Editing a nanobody against a Brachyspira DUF5678 protein

The target was a DUF5678 domain-containing protein from Brachyspira, possibly one domain of a longer chain.

Target sequence: MNEPTLEEVQKEIDKNYDFFLKELPNIINLYNNKYALLKNAEIIDYFDTMDDAIKYAKIRFEDGLYSIQKVNETPVSLGYIGSFLNA

Starting nanobody: DVQLVESGGGSVQAGGSLRLSCAASGKVFSLLVAGWFRQAPGKEREGVAAGRRKDNKTYYADSVKGRFTVSLDNAENTVYLQMNSLKPEDTALYYCAAVVSYYDDSGVPVPEDYWGQGTQVTVSS

A model of the two together, with the target as the first chain:
């Protein structure tokens, strides 16, 4: 059994989020309002609900290292903030 | 159920200082990115400052560089905006916004975007 540490989980979330922001312009028109499952800075697949993504991830990835990100644009401009931080 | 709660706004004379706080409440794992926007009456909302937790990379609007400092307190899941040398043109409703990783019902941390309700900053001459 391999339970990840909080540090490992945080690092996974960070790298996945950075990748997600970079890819968002490419995927938003196709997958708006879907949930992306990310692992090791890659998008694994998209799901209609968060629960579906979690079920899939728990079966497929026993190390517990992955994240789920809703695909959307927001008026808050978090993509805008992320674009500045990544530029 | 996550909320962003701002505090620290108010009225101050030009040249003064204020410190805004925005705390994420609920079952929060971490803040990934957090920052501040502002909107003055009759103007469009603009980004003011933002910080990224993992490497402390920051963004500042040109109009606030050298006067404002954004910081993240990872232990308290709180973002601050230290505002120095305030000018009447800084008068606005200030909003925090953050990407918060919260624990869902299954105990999985999930990043999601949140906005605060806003706190008024008024700078008089």
């Amino acid at each position: 059994m391999n339970e990840p540490t909080l540090e490992e989980v945080q690092k996974e979330i960070d790298k996945n989020y950075d990748f997600f922001l970079k890819e968002l312009p490419n995927i938003i028109n196709l997958y708006n309002n879907k949930y992306a499952l990310l692992k090791n800075a890659e998008i694994i697949d998209y799901f209609d609900t968060m629960d579906d993504a979690i079920k899939y991830a728990k079966i497929r990835f026993e190390d517990g290292l992955y994240s789920i990100q809703k695909v959307n644009e927001t008026p808050v401009s978090l993509g805008y903030i992320g674009s500045f931080l990544n530029a | 159920d996550v909320q962003l709660v701002e505090s620290g706004g108010g009225s101050v004379q030009a040249g003064g200082s204020l410190r805004l706080s925005c705390a994420a409440s609920g079952k929060v794992f971490s803040l990934l990115v957090a920052g501040w926007f502002r909107q003055a009456p009759g103007k469009e909302r603009e980004g003011v400052a933002a910080g990224r937790r993992k490497d402390n990379k920051t963004y500042y609007a040109d109009s606030v560089k050298g006067r404002f400092t954004v910081s993240l307190d990872n232990a308290e899941n709180t973002v601050y905006l230290q505002m120095n040398s305030l000018k009447p043109e800084d008068t606005a409703l200030y909003y925090c916004a953050a990407v918060v990783s919260y624990y869902d019902d299954s105990g999985v941390p999930v990043p999601e975007d949140y906005w605060g309700q806003g706190t008024q900053v008024t700078v008089s001459s």

The target's site included a helix bearing Gln10, Ile13, Asp14 and Tyr17, a strand from Ser67 to Lys70, the following loop, and helical patches around Ile54 and Ile81. Numbering is sequential along each chain, rather than by an antibody scheme.

All structures and binding outcomes here came from computation, not experiment. Each trial applied edits to the template, the best nanobody so far, and was compared with it.

Trial 1. Val99 to Ile with Tyr102 to Lys was a predicted loss for binding. In CDR3, Ile99 lay against target Tyr17 and Leu78 just as valine had, so its extra carbon found no new partner. Lys102 gave up the tyrosine's marginal contact with target Met50. These small differences did not clearly explain the loss, and the starting design remained the template.

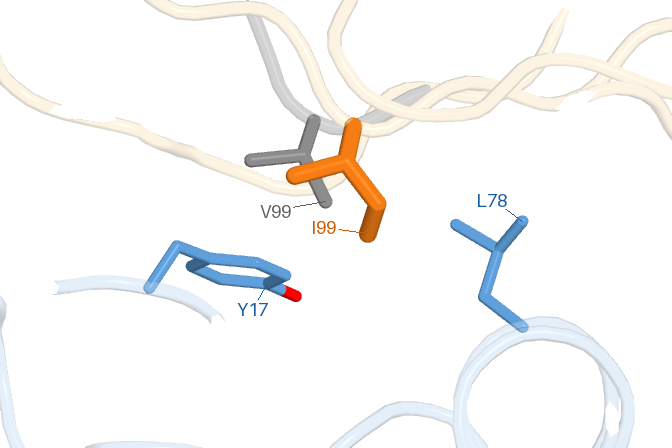
Val99 to Ile beside target Tyr17 and Leu78, with the old side chain gray, the new one orange and target residues blue. Each close-up shows one of several predicted models, with close polar atoms joined by dashes; some don't hold up in repeat predictions, and the text doesn't count them.

Trial 2. Arg52 to Tyr and Tyr103 to Phe were assessed together, and the computed verdict was a gain. In CDR2, Arg52 had rested on target Leu85, whereas Tyr52 hydrogen-bonded to the backbone of target Gly79. In CDR3, Tyr103 had only grazed target Leu6, but Phe103 packed against target Val9, a nonpolar partner suited to a ring without a hydroxyl. Either edit could have been responsible, and both entered the template.

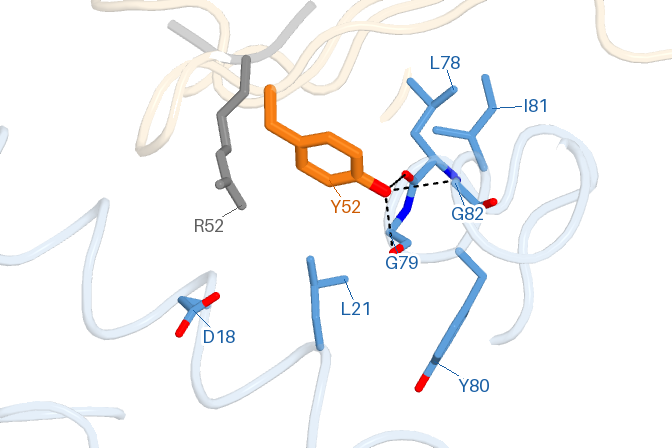
Arg52 to Tyr near target Leu21, Gly79 and Ile81.

Trial 3. After Leu31 to Ile and Asp113 to Gln, predicted binding was much weaker. No reliable pose emerged. Leu31 in CDR1 had lacked a steady contact, while Asp113 in CDR3 had hydrogen-bonded to target Thr74 and touched target Val76. The longer, neutral glutamine may have fitted that loop poorly. Both edits were discarded.

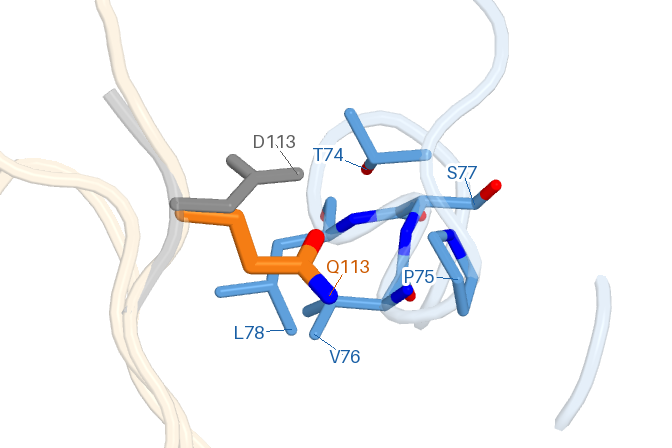
Asp113 to Gln, laid onto the template's pose, near target Thr74 and Val76.

Trial 4. Changing Leu32 to His and Asp104 to Trp greatly hurt modelled binding. Leu32 in CDR1 had packed against target Ile13 and Tyr17; histidine abandoned Ile13 and hydrogen-bonded to target Asp14. Trp104 in CDR3 covered target Met50 and Ile54, where aspartate had only brushed Ile54. However, binder Pro109 lost its backbone hydrogen bond to target Ile68, suggesting that the new contacts came at the expense of better ones. The template stayed.

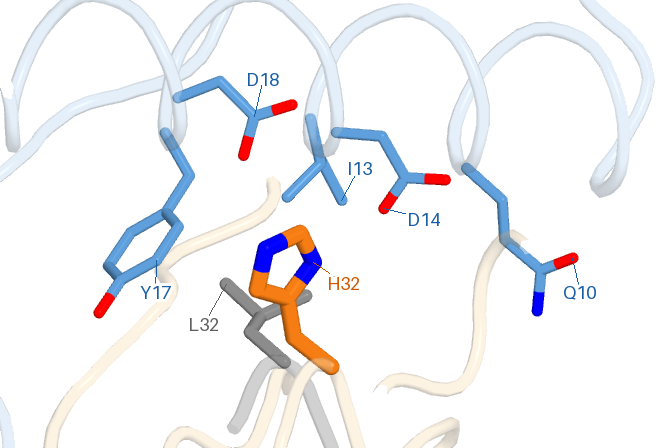
Leu32 to His beside target Ile13, Asp14 and Tyr17.

Trial 5. The computed effect of Ala50 to Gly with Val108 to Ile was strongly negative. Gly50 in CDR2 lost alanine's contact with target Ile81. Val108 in CDR3 had nestled among target Ile54, Tyr66 and Ile68, but isoleucine no longer met Ile68, and neighbouring Pro109 again lost its backbone bond. The larger side chain may have pushed the loop off the strand. Neither edit was kept.

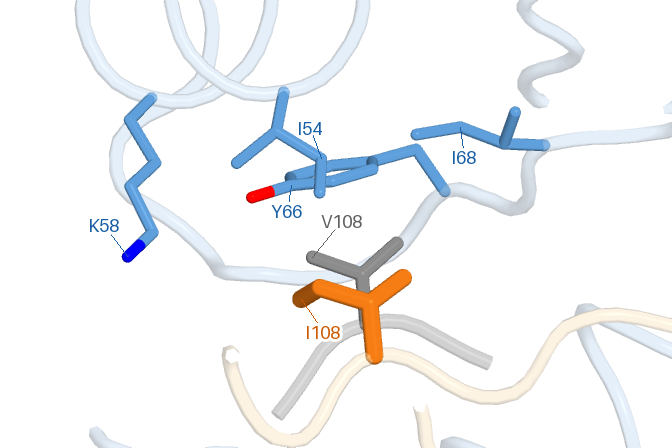
Val108 to Ile among target Ile54, Tyr66 and Ile68.

Trial 6. In silico, the affinity of the variant with Lys54 to Asn and Ala97 to Val fell far below the template's. Its placement on the target was uncertain, so the cause was too. Neutral asparagine could not reproduce the salt bridge from Lys54 in CDR2 to target Asp18, and valine added bulk where Ala97 in CDR3 had met target Leu78. The pair was dropped.

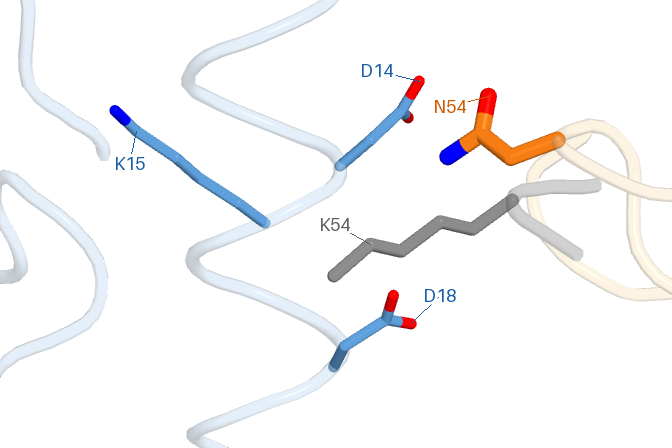
Lys54 to Asn near target Asp14 and Asp18.

Trial 7. Ser30 to Phe with Pro109 to Val was predicted to be roughly binding-neutral. Phe30 in CDR1 traded serine's hydrogen bond to target Gln10 for packing against Gln10 and Ile13. Val109 lost proline's contact with target Ser67 but retained the one with Ile13 and the backbone bond to Ile68. Gains and losses apparently balanced, and the template was unchanged.

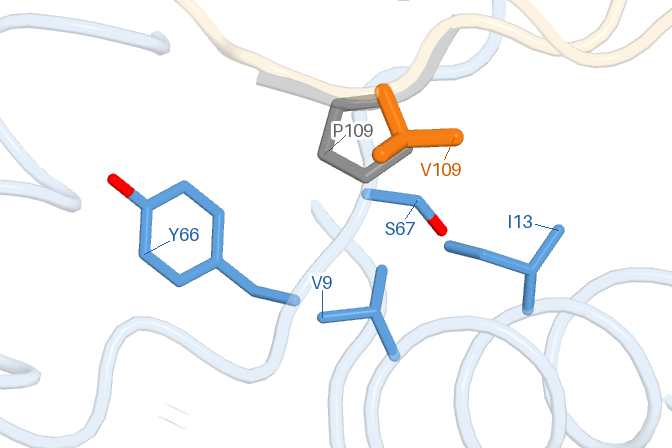
Pro109 to Val beside target Ile13 and Ser67.

Trial 8. For Phe29 to Asn and Val108 to Leu, the computed verdict was a large loss. The complex could not be modelled with confidence. Phe29 in CDR1 had covered target Leu6, Val9, Gln10 and Ile13, a mostly nonpolar surface. Leucine, like isoleucine before it, may have been too large for the space around Val108, although neither was tested alone. The edits were set aside.

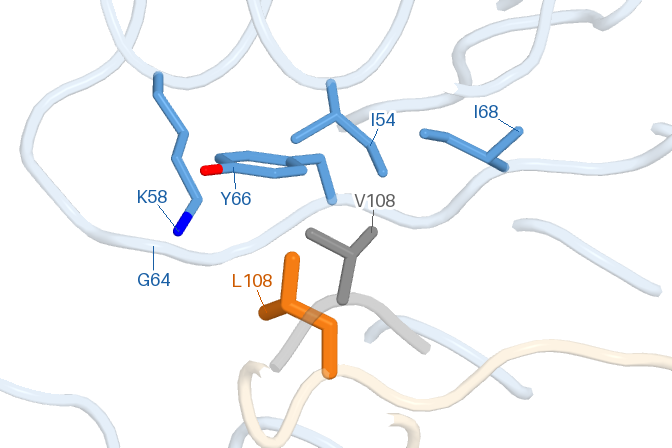
Val108 to Leu, laid onto the template's pose, among target Ile54, Lys58, Tyr66 and Ile68.

Trial 9. Predicted binding after Pro109 to Gln and Pro111 to Ala was stronger. Gln109 kept proline's contacts and also reached target Val9. Pro111 had simply leaned on target Gln69, whereas the Ala111 backbone hydrogen-bonded to Gln69 and to the backbones of target Ile68 and Lys70. Proline lacks an amide hydrogen, so replacing it plausibly let CDR3 pair more fully with the strand. This variant became the template.

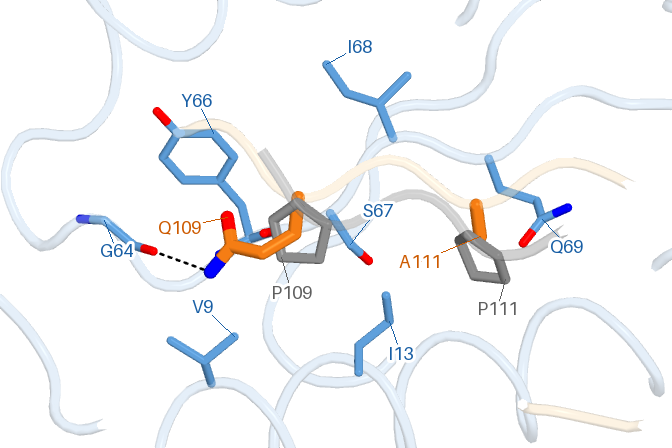
Pro109 to Gln and Pro111 to Ala near target Val9, Ile13, Ile68 and Gln69.

Trial 10. Changing Phe29 to Ser and Gln109 back to Pro helped modelled binding. Ser29 exchanged the ring's nonpolar packing for a hydrogen bond to target Gln10. Pro109 let go of target Val9 but held the backbone bond, while binder Val110 and Glu112 gained contacts with target Ile68 and Lys70. Evidently neither Phe29 nor Gln109 was essential. Both edits were carried forward.

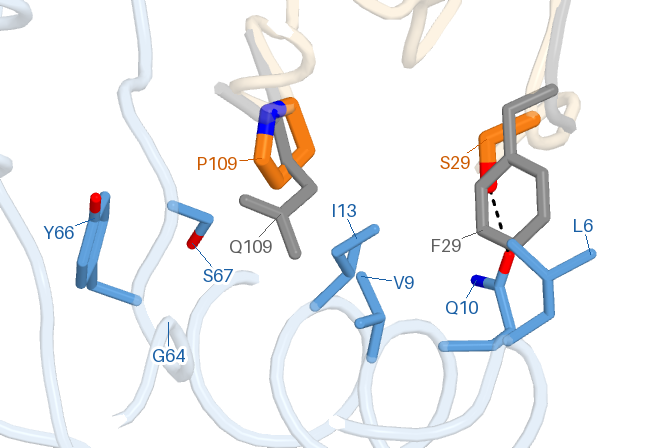
Gln109 to Pro and Phe29 to Ser near target Val9, Gln10, Ile13 and Ser67.

Trial 11. The predicted effect of Leu32 to Phe with Glu112 to Asp was sharply negative. Phe32 still met target Ile13 and Tyr17, but binder Ser29, Ser30 and Arg53 all lost their hold on target Gln10. In CDR3, the shorter Asp112 stayed against target Lys70 but lacked glutamate's hydrogen bond to target Tyr35. The template was retained.

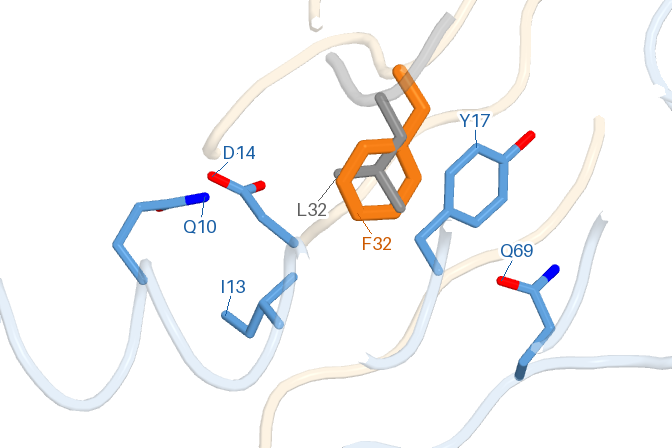
Leu32 to Phe near target Gln10, Ile13 and Tyr17.

Trial 12. With Leu32 to Phe and Asp113 to Thr, computed affinity declined steeply. Thr113 preserved aspartate's hydrogen bond to target Asn72 and its contact with Thr74, and Phe32 kept leucine's partners. Yet the pose shifted and the same Gln10 contacts vanished, suggesting that the bulky ring displaced its neighbours from the helix. Neither edit was adopted.

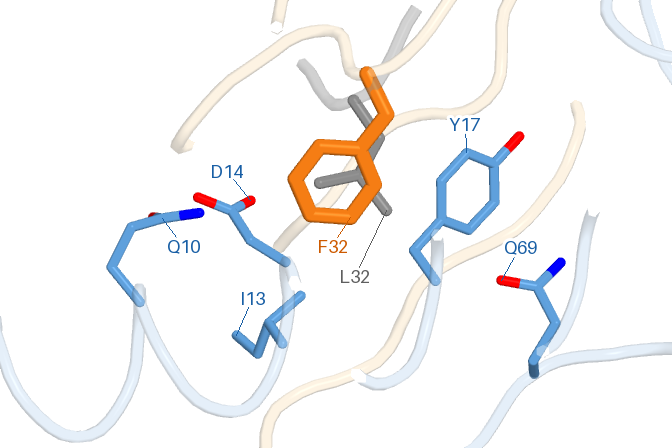
Leu32 to Phe among target Gln10, Ile13, Asp14 and Tyr17.

Trial 13. Ser30 to Tyr with Leu32 to Phe was a large predicted loss. Tyr30 hydrogen-bonded to target Asp14 as well as Gln10, but binder Ser29 and Arg53 again parted from Gln10. Phe32, still against target Ile13 and Tyr17, had now fared badly with different companions, making it the likely common cause. The template stood.

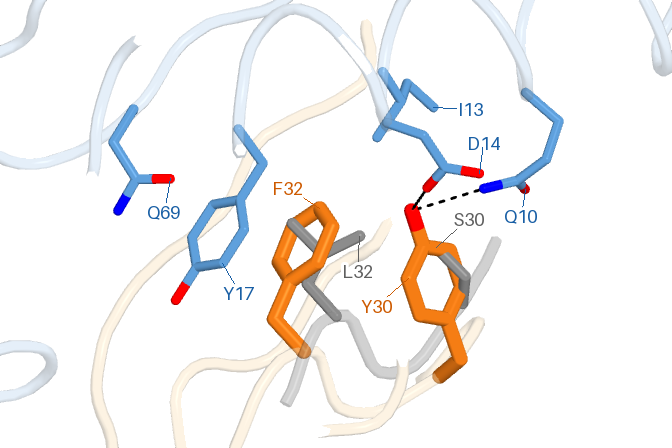
Leu32 to Phe and Ser30 to Tyr near target Gln10, Ile13, Asp14 and Tyr17.

Trial 14. Tyr52 to Arg and Ala111 to Pro, both reversions, drew a computed verdict of much weaker binding. Position 52 moved from target Leu21 to Leu85, and the pose shifted. Pro111 kept a hydrogen bond to target Gln69 but lost the backbone pairing with Ile68 and Lys70. This supported the reading of trial 9 without separating the two edits, and both were rejected.

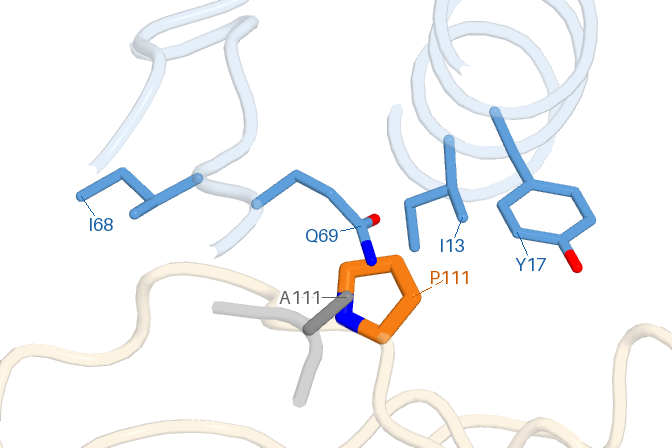
Ala111 to Pro beside target Ile68 and Gln69.

Trial 15. After Arg53 to Glu and Pro109 to Leu, modelled binding was far weaker. Arg53 in CDR2 had formed a salt bridge with target Asp14; glutamate put a like charge there instead. Leu109 traded target Ser67 for Val9 and kept its backbone bond, though the pose moved. Since position 109 had accepted other side chains, repulsion seemed the likelier cause. The template was kept.

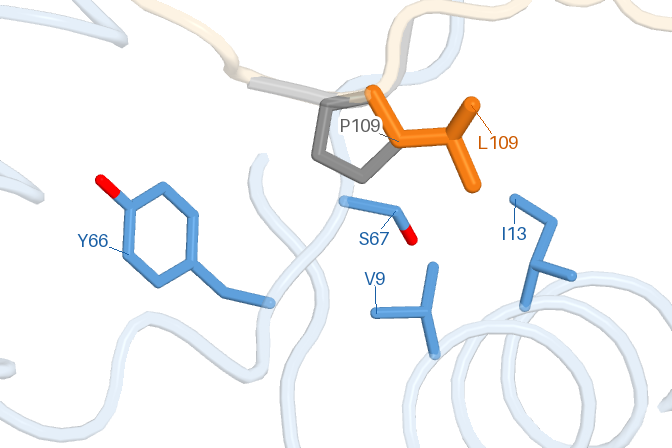
Pro109 to Leu near target Val9, Ile13 and Ser67.

Trial 16. Changing Ala50 to Pro and Tyr102 to Val severely hurt predicted binding. No dependable pose was found. Ala50 had no steady contact in this template and Tyr102 only skimmed target Met50, so lost contacts explained little. Proline may instead have distorted the nanobody's own strand at the start of CDR2. Both edits were discarded.

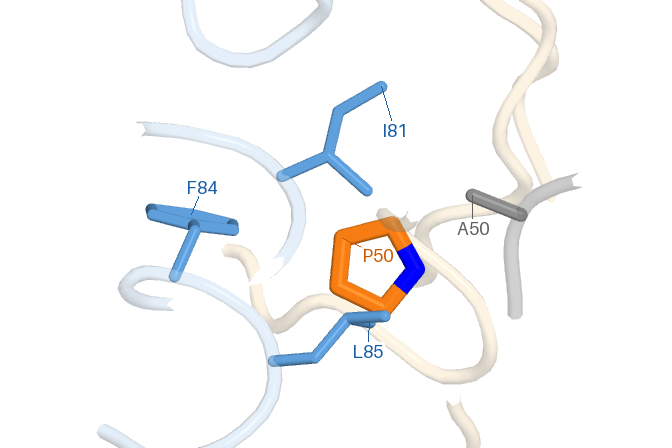
Ala50 to Pro, laid onto the template's pose, near target Ile81, Phe84 and Leu85.

Trial 17. The computed effect of Arg53 to Tyr with Ala111 to Asp was negative. Tyr53 made no lasting contact, forfeiting the salt bridge to target Asp14. Asp111 retained alanine's backbone bonds and also rested on target Gln69, although binder Val110 slipped off target Ile68. The missing positive charge was a plausible cause, and the template did not change.

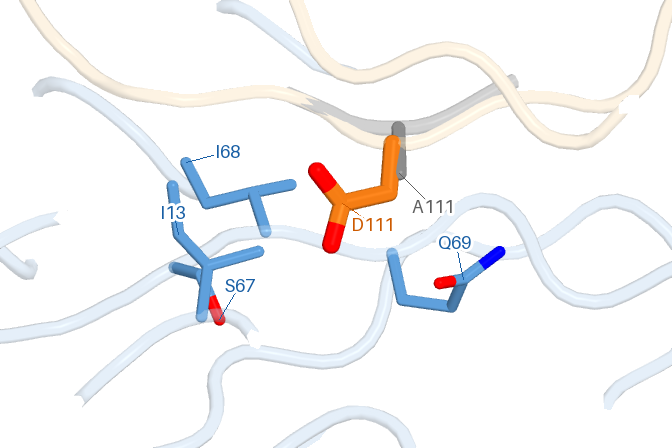
Ala111 to Asp beside target Ile68 and Gln69.

Trial 18. In silico, the affinity of the variant with Ala50 to Val and Arg53 to Lys was about level with the template's. Val50 gained a contact with target Phe84. Lys53 preserved the salt bridge to target Asp14, although it, Ser29 and Ser30 all lost contact with target Gln10. Set against glutamate and tyrosine, lysine suggested that charge mattered most at position 53. The edits were not carried forward.

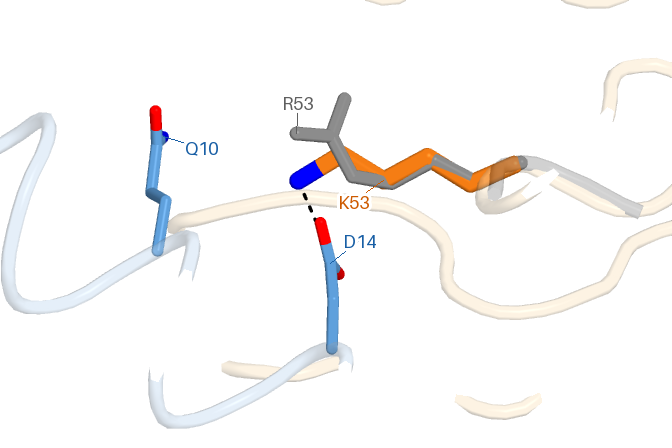
Arg53 to Lys near target Gln10 and Asp14.

The best design was the template from trial 10, predicted to bind far better than the start, with a confidently modelled interface. It carried Phe29 to Ser, Arg52 to Tyr, Tyr103 to Phe and Pro111 to Ala.

Final nanobody: DVQLVESGGGSVQAGGSLRLSCAASGKVSSLLVAGWFRQAPGKEREGVAAGYRKDNKTYYADSVKGRFTVSLDNAENTVYLQMNSLKPEDTALYYCAAVVSYFDDSGVPVAEDYWGQGTQVTVSS

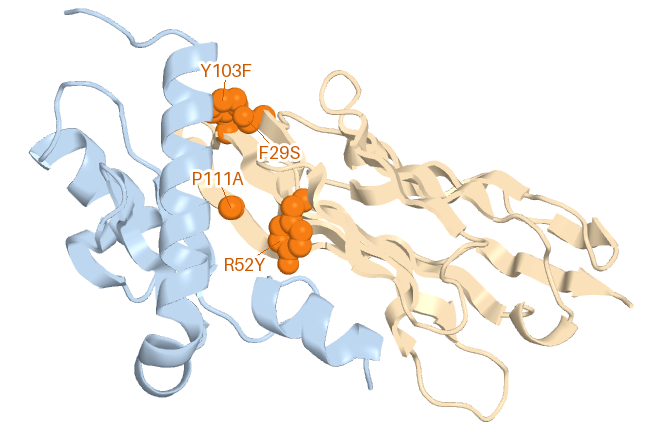
The final complex, with the target pale blue, the binder pale orange and side chains that differ from the start as orange spheres.

Because edits came in pairs, individual preferences remained inferences. Along the target's strand, the predictions favored backbone pairing from binder positions 109 and 111, with proline acceptable at 109 but best avoided at 111. They favored a compact valine at 108 against target Ile54, Tyr66 and Ile68, and keeping Glu112 and Asp113 to reach target Tyr35 and Asn72.

Along the target's first helix, they favored leucine at binder position 32 against Ile13 and Tyr17, serines at 29 and 30 beside Gln10, and positive side chains at 53 and probably 54 facing Asp14 and Asp18. The binder's Tyr52 and Phe103 supplied aromatic contacts with target Leu21 and Leu6. The substitutions to avoid in the binder, by these predictions, were rings at 32, larger side chains at 108, glycine or proline at 50, and a negative charge at 53 opposite target Asp14.